# Reading a nanobody's interface with a SpoVT-AbrB domain

The surface this nanobody covers is a patch of loops and neighbouring strands, mixing acidic and hydrophobic side chains, on a SpoVT-AbrB domain-containing protein from Thermoprotei. The structures and outcomes all come from a predictive model, with no binding measured.

Target sequence: MTRRVEKRLRIRRTSVVPPGQVRLNPKTIKYLKLDDKVEIVIAGKKRLILKVLSMDDIPENEVWGNEKEMREYGIADYTIATCRAPLKSHEVTKREA

Starting nanobody: QVQLQESGGGLVQAGGSLRLSCAVSGIAVSSVSMYWYRQAPGKQRELVAIIQKNGTPLYADSAKGRFTISRDNTKNTVYLQMDNLKPEDTAVYYCNARRGSSSYWGQGTQVTVSS

The two are predicted to dock like this:
Amino acid sequence: MTRRVEKRLRIRRTSVVPPGQVRLNPKTIKYLKLDDKVEIVIAGKKRLILKVLSMDDIPENEVWGNEKEMREYGIADYTIATCRAPLKSHEVTKREA
Amino acid sequence: QVQLQESGGGLVQAGGSLRLSCAVSGIAVSSVSMYWYRQAPGKQRELVAIIQKNGTPLYADSAKGRFTISRDNTKNTVYLQMDNLKPEDTAVYYCNARRGSSSYWGQGTQVTVSS
């Protein structure tokens, strides 16, 4: 069984990032071996699969997400989440609960 | 030594315009992403606009369509043109640069929008 590379990142909420996507440092994208999407695992219940785009100079330990979208999921600013490449699947992944 | 100095704030009536400047020394504004933040009394500091290394801007929802971030690499200065100002835009505005693990801030410039 091949384990996915994972990293714990601090979520920053901002309206400069549109809903449905997150921004990451290019080095973090490379480390996690991301293509166009990232899986974000929030402790307690939820997995999110969001489009990923790079942004230079974002701290390597942060992931920037949309303010309203994160609030709707009950994700506070500075929340720590596990981030990893999604398993091979379509754009919308059926979540396991 | 990296230094940032904001200017151009002031008192303006709703619907008016202001242009903020951030004079930068010690780092080229074209070599990093440059940021504008603001902080209103009793609120958290919020990101308003970014001009990325490649010159591409990003805007918060509150700024889209009204604010324009730009830079002048010859003067090593970043600008925030603010049009159609609203009382909700009242805040101290801060310029920010990041290089590696370091973050550099100006002292801020007050913008006050009266109704």

Numbering is sequential along each chain, with no antibody scheme applied. CDR1, CDR2 and CDR3 are the nanobody's binding loops.

At the start, the binder's Ser33 hydrogen-bonds through its backbone to the target's Asp57, and its Lys53 rests against the target's Asp56. The binder's Ile50 and Leu58 cover the target's Met55, while its Tyr35 meets the target's Trp64. In the binder's framework, Leu47 lies against the target's Val16 and Trp64, and Asp61 bonds to the target's Ser15.

All mutations are in the binder. Each candidate is built from, and compared with, the baseline, meaning the best design so far.

## Serine 33 to aspartate, leucine 58 to isoleucine

Problem: What happens with an acid in CDR1 and a leucine isomer in CDR2?

Solution: The candidate is far less likely to bind, by the model, and cannot be placed reliably. Aspartate may repel the target's Asp57, Ser33's partner, while isoleucine may fit the target's Met55 poorly. Either could be responsible.

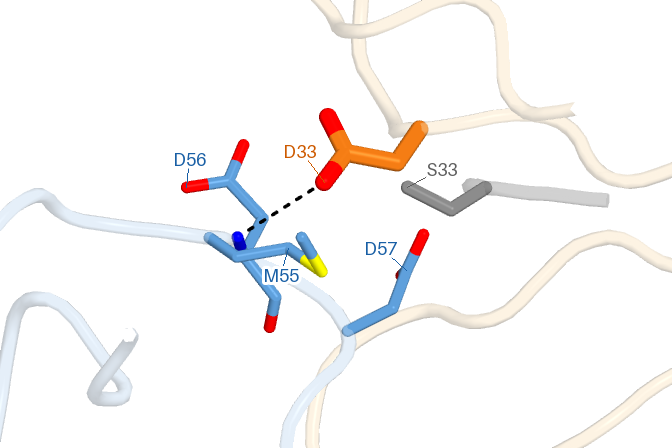
Serine 33 to aspartate beside the target's Met55, Asp56 and Asp57, with the old side chain gray, the new orange and target residues blue. Dashes in these pictures mark polar contacts in a single prediction; the discussion ignores those that don't recur across predictions.

## Serine 33 to lysine, leucine 58 to isoleucine

Problem: What if position 33 is positive instead?

Solution: This candidate also underperforms badly in silico, with no dependable pose. Lysine could complement the target's Asp57 but may be too long. Since both candidates contain Ile58, neither isolates the effect of charge.

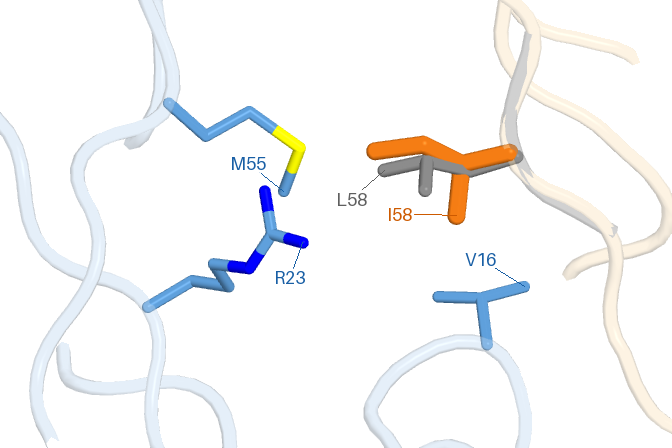
Leucine 58 to isoleucine, overlaid on the earlier pose, near the target's Val16, Arg23 and Met55.

## Leucine 58 to valine, tyrosine 59 to proline

Problem: How do these neighbouring CDR2 mutations fare?

Solution: The modelled interaction gets much weaker, and the pose becomes uncertain. Valine may fall short of the target's Met55. Tyr59 only grazes the target's Ser15 and Val16, but proline could distort the binder's backbone.

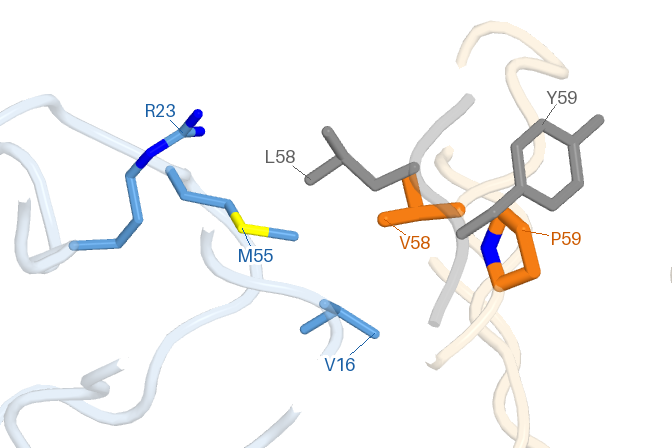
Leucine 58 to valine and tyrosine 59 to proline, with the target's Val16, Arg23 and Met55.

## Tyrosine 35 to valine

Problem: What does a smaller side chain do at this CDR1 position?

Solution: Binding becomes less likely, by the model, which finds no convincing placement. Tyr35 lies against the target's Trp64, and valine probably cannot replace its broad aromatic surface.

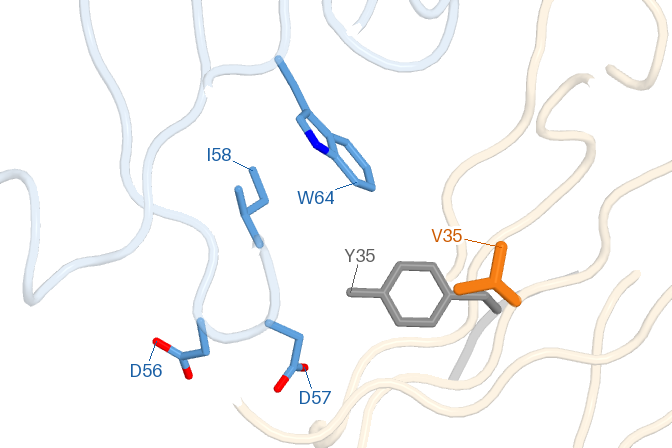
Tyrosine 35 to valine among the target's Asp56, Asp57, Ile58 and Trp64.

## Alanine 28 to serine, lysine 53 to arginine

Problem: What follows from a hydroxyl in CDR1 and a different base in CDR2?

Solution: The candidate outperforms the baseline in silico and replaces it. Arg53 keeps lysine's contact with the target's Asp56 and adds a salt bridge to Asp57. Position 28 stays off the target, so arginine's longer reach is the likelier explanation, though it is not tested alone.

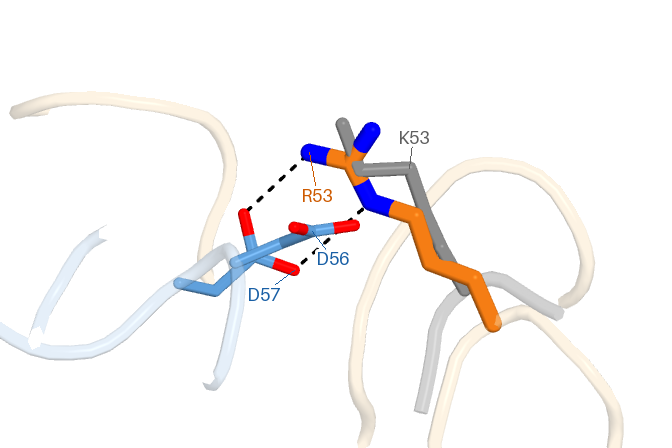
Lysine 53 to arginine beside the target's Asp56 and Asp57.

## Proline 57 to threonine, tyrosine 59 to phenylalanine

Problem: What comes of removing a proline and a hydroxyl from CDR2?

Solution: The modelled interaction is essentially unchanged, so the baseline stays. The binder's position 57 has no lasting contact before or after, and Phe59 brushes the target's Ser15 and Val16 as tyrosine does. A backbone hydrogen bond appears from the binder's Gly100 to the target's Asp57, without evident benefit.

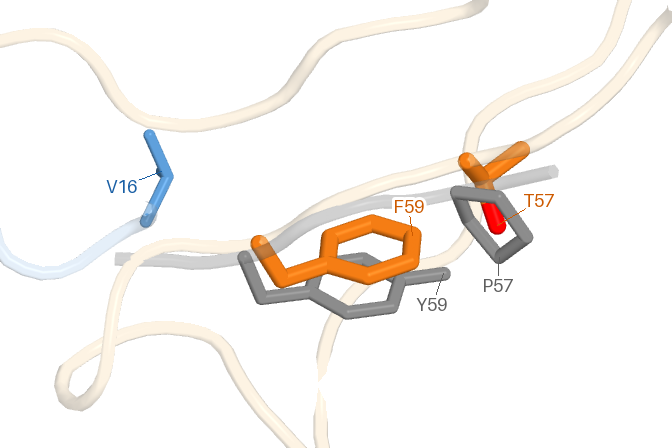
Proline 57 to threonine and tyrosine 59 to phenylalanine, with the target's Val16.

## Serine 33 to asparagine, arginine 53 to histidine

Problem: How do an amide in CDR1 and an imidazole in CDR2 perform?

Solution: They underperform severely in silico, leaving no trustworthy pose. In the baseline, Ser33 hydrogen-bonds to the target's Asp57 and Arg53 forms a salt bridge with it. Asparagine may crowd that residue, and histidine, shorter than arginine and mostly neutral, is an unlikely salt-bridge partner.

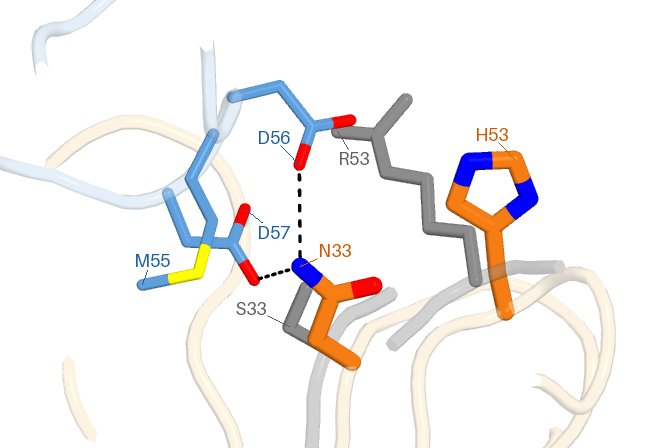
Serine 33 to asparagine and arginine 53 to histidine near the target's Met55, Asp56 and Asp57.

## Valine 32 to leucine, tyrosine 59 to phenylalanine

Problem: What happens when Phe59 accompanies a larger CDR1 residue?

Solution: The modelled interaction gets stronger, and both mutations enter the baseline. Leu32 loses valine's faint contact with the target's Asp57, whose backbone hydrogen-bond partner shifts from the binder's Ser33 to Gly100. Phe59 still skims the target's Ser15 and Val16. The Gly100 bond appeared earlier without a gain, so contacts do not readily explain this result.

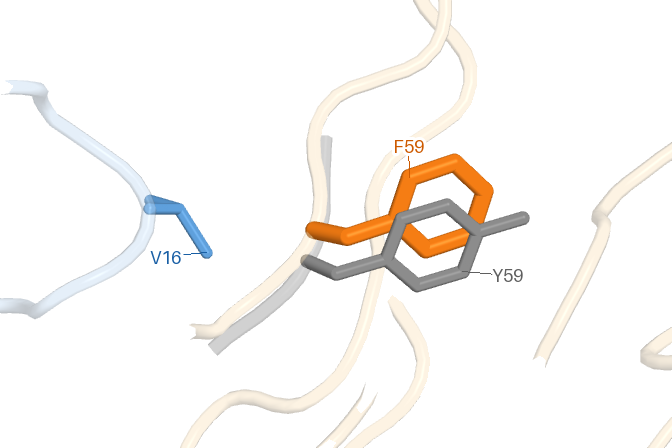
Tyrosine 59 to phenylalanine near the target's Val16.

## Leucine 58 to glutamate, arginine 98 to methionine

Problem: What is the effect of adding an acid to CDR2 and removing a base from CDR3?

Solution: By the model, binding is much less likely, and the placement is unresolved. Arg98 lies against the target's Asp57, while Leu58 lightly touches the target's Val16, Arg23 and Met55. Both mutations make the binder more negative, which may suit this acidic loop poorly.

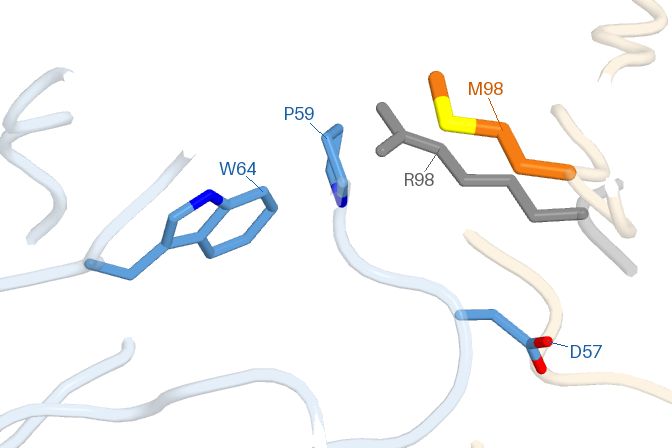
Arginine 98 to methionine, overlaid on the earlier pose, with the target's Asp57, Pro59 and Trp64.

## Arginine 98 to valine, arginine 99 to tyrosine

Problem: How does CDR3 fare with uncharged residues here?

Solution: The modelled interaction weakens sharply, and no reliable complex emerges. Arg98 rests on the target's Asp57 and Arg99 just reaches it, so the pair may supply electrostatic attraction even without a salt bridge.

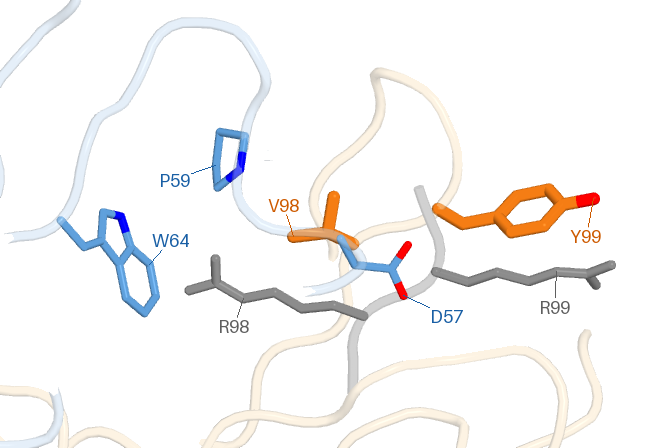
Arginine 98 to valine and arginine 99 to tyrosine near the target's Asp57, Pro59 and Trp64.

## Tyrosine 35 to glutamine, glutamine 52 to tyrosine

Problem: What if these CDR1 and CDR2 residues trade places?

Solution: The swap greatly underperforms in silico, with its pose in doubt. Position 35 again loses the ring that meets the target's Trp64. Tyrosine may also be too bulky where Gln52 brushes the target's Arg23, Met55 and Asp56.

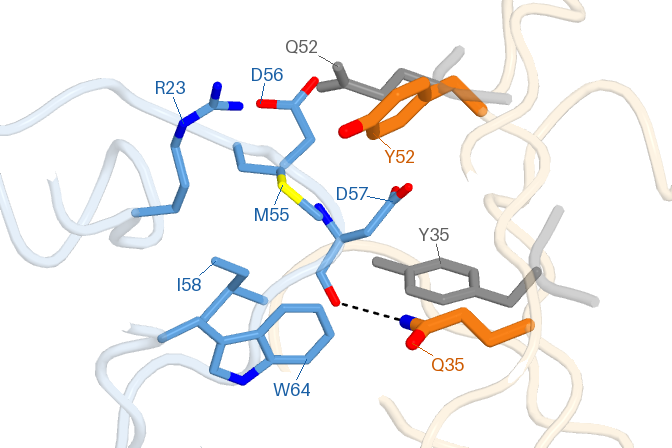
Tyrosine 35 to glutamine and glutamine 52 to tyrosine, with target residues including Met55, Asp56 and Trp64.

## Arginine 98 to asparagine, arginine 99 to tyrosine

Problem: What if Tyr99 has a polar neighbour?

Solution: The candidate is far less likely to bind, by the model. Asn98 hydrogen-bonds to the backbone of the target's Asp57, but Tyr99 makes no lasting contact. Gly100 loses its bond to Asp57, and Ser33 trades its side-chain bond for a backbone one. The new bonds apparently cannot offset these losses and the missing positive charge.

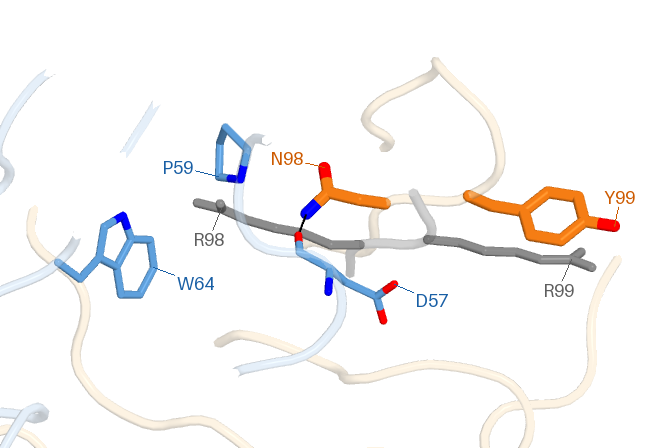
Arginine 98 to asparagine and arginine 99 to tyrosine beside the target's Asp57, Pro59 and Trp64.

## Serine 101 to arginine

Problem: What does another positive charge in CDR3 do?

Solution: The modelled interaction gets weaker. Neither residue at 101 engages the target. Elsewhere, Arg53 gains a salt bridge to the target's Asp56 and Ser33 a backbone bond to Asp57, but Ser33's side-chain bond and packing disappear, along with the Gly100 bond. Extra charge alone seems insufficient.

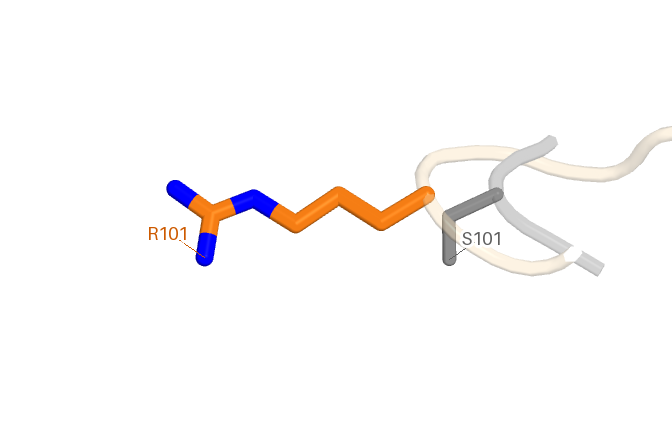
Serine 101 to arginine, with no target residue close enough to draw.

## Serine 31 to leucine

Problem: How does a hydrophobic residue fare at this CDR1 position?

Solution: It makes binding more likely, by the model, and joins the baseline. Like serine, Leu31 stays clear of the target, so the effect is probably indirect. Tyr35 now meets the target's Ile58, Gln52 bonds to the backbone of the target's Asp56, and Arg53 forms a salt bridge with that aspartate. Ser33 loses its packing against the target's Asp57.

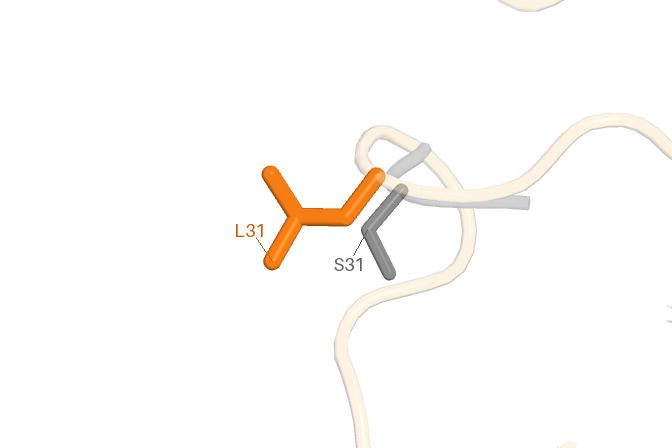
Serine 31 to leucine, with no target residue within drawing range.

## Phenylalanine 59 to asparagine

Problem: What follows when this CDR2 ring becomes an amide?

Solution: The candidate underperforms in silico. Position 59 still grazes the target's Ser15 and Val16, and Ser33 regains packing against the target's Asp57. However, Tyr35 and Arg53 lose hydrogen bonds to the target's Asp56, and Tyr35 leaves the target's Ile58. The ring, whether tyrosine or phenylalanine, may support the binding surface.

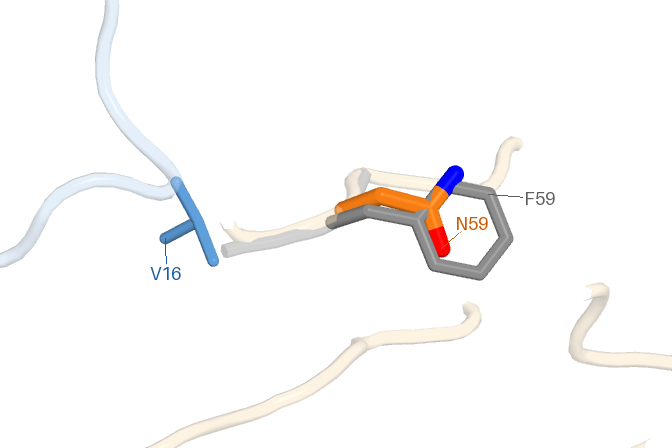
Phenylalanine 59 to asparagine near the target's Val16.

## Asparagine 54 to aspartate, proline 57 to threonine

Problem: What happens when Thr57 comes with an acid in CDR2?

Solution: The modelled interaction strengthens, and both mutations are carried forward. The binder's position 54 loses its marginal contact with the target's Asp56, and its position 57 remains off the target. No new contact explains the gain.

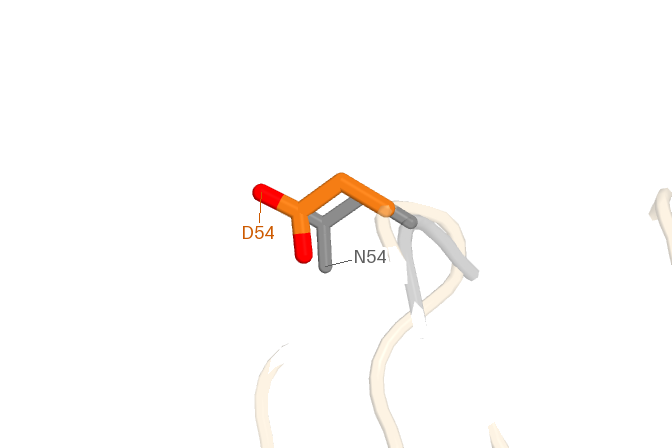
Asparagine 54 to aspartate, with no target residue near enough to show.

## Glutamine 52 to methionine, arginine 53 to tyrosine

Problem: How do more hydrophobic side chains perform at these CDR2 positions?

Solution: They underperform heavily in silico. Met52 cannot make glutamine's hydrogen bond to the target's Asp56 backbone and only skims Arg23 and Met55. Tyr53 bonds to Asp56 but forfeits arginine's salt bridges. The binder's Ile50 and Leu58 also leave the target's Met55, and Tyr35's new contacts with Met55 and Asp57 apparently do not compensate.

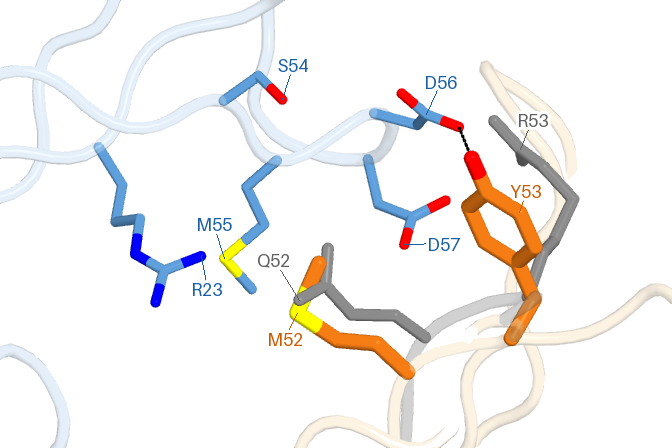
Glutamine 52 to methionine and arginine 53 to tyrosine, with target residues including Met55, Asp56 and Asp57.

## Arginine 53 to asparagine, arginine 99 to leucine

Problem: What if CDR2 and CDR3 each give up an arginine?

Solution: Binding is far less likely, by the model, which settles on no pose. Arg53 bridges the target's Asp56 and Asp57, whereas Arg99 only brushes Asp57. Losing Arg53 is therefore the more plausible cause, although both may matter.

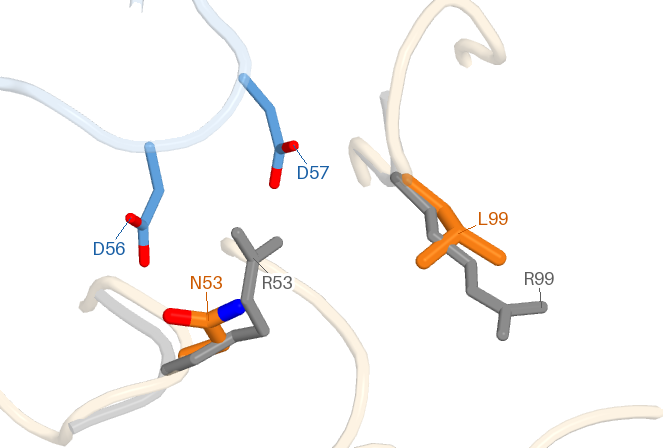
Arginine 53 to asparagine and arginine 99 to leucine, overlaid on the earlier pose, beside the target's Asp56 and Asp57.

## Glutamine 52 to tyrosine, leucine 58 to histidine

Problem: How does CDR2 fare with rings at both positions?

Solution: The modelled interaction is much weaker, with no credible placement. Gln52 and Leu58 both lie against the target's Met55, and Gln52 also bonds to the Asp56 backbone. Rigid rings may fit this space poorly.

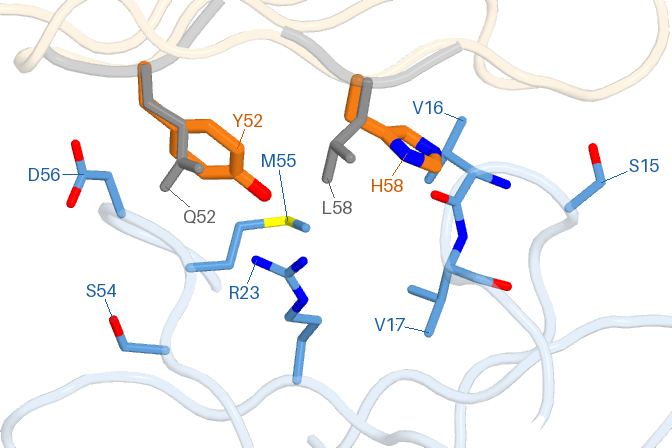
Glutamine 52 to tyrosine and leucine 58 to histidine, laid onto the earlier pose, with target residues including Val16, Met55 and Asp56.

## The final design

The best design is the baseline formed by adding asparagine 54 to aspartate and proline 57 to threonine. It also carries Ser28, Leu31, Leu32, Arg53 and Phe59. It far outperforms the starting nanobody in silico, and its interface is predicted with confidence.

Final sequence: QVQLQESGGGLVQAGGSLRLSCAVSGISVSLLSMYWYRQAPGKQRELVAIIQRDGTTLFADSAKGRFTISRDNTKNTVYLQMDNLKPEDTAVYYCNARRGSSSYWGQGTQVTVSS

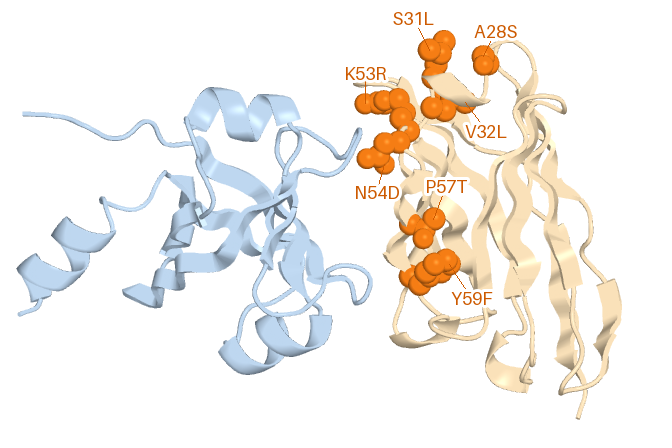
The final complex, with the target pale blue, the binder pale orange and side chains that differ from the start as orange spheres.

## What this target wants from a binder

At the target's Asp56 and Asp57, the predictions favor positive charge and hydrogen bonding. The binder's Arg53 bridges both acids, with Arg98 against Asp57 and Arg99 nearby. Small Ser33 and the Gly100 backbone bond to Asp57, while Gln52 and Tyr35 bond to the Asp56 backbone.

Beside that loop, they favor hydrophobic cover: the binder's Tyr35 on the target's Ile58 and Trp64, Leu47 on Val16 and Trp64, and Ile50 and Leu58 on Met55. The binder's Asp61 holds the edge at the target's Ser15. Leu47, Ile50, Asp61 and Gly100 are never varied, so their roles rest on contacts alone. Outside the main contacts, leucine at 31 and an aromatic ring at 59 are favored.

The predictions discourage removing the ring at 35 or 59, or adding arginine at 101. They also disfavor enlarging Ser33, replacing Gln52 or Leu58, and stripping arginines from 53, 98 or 99, though those mutations come only in pairs and their separate costs remain uncertain.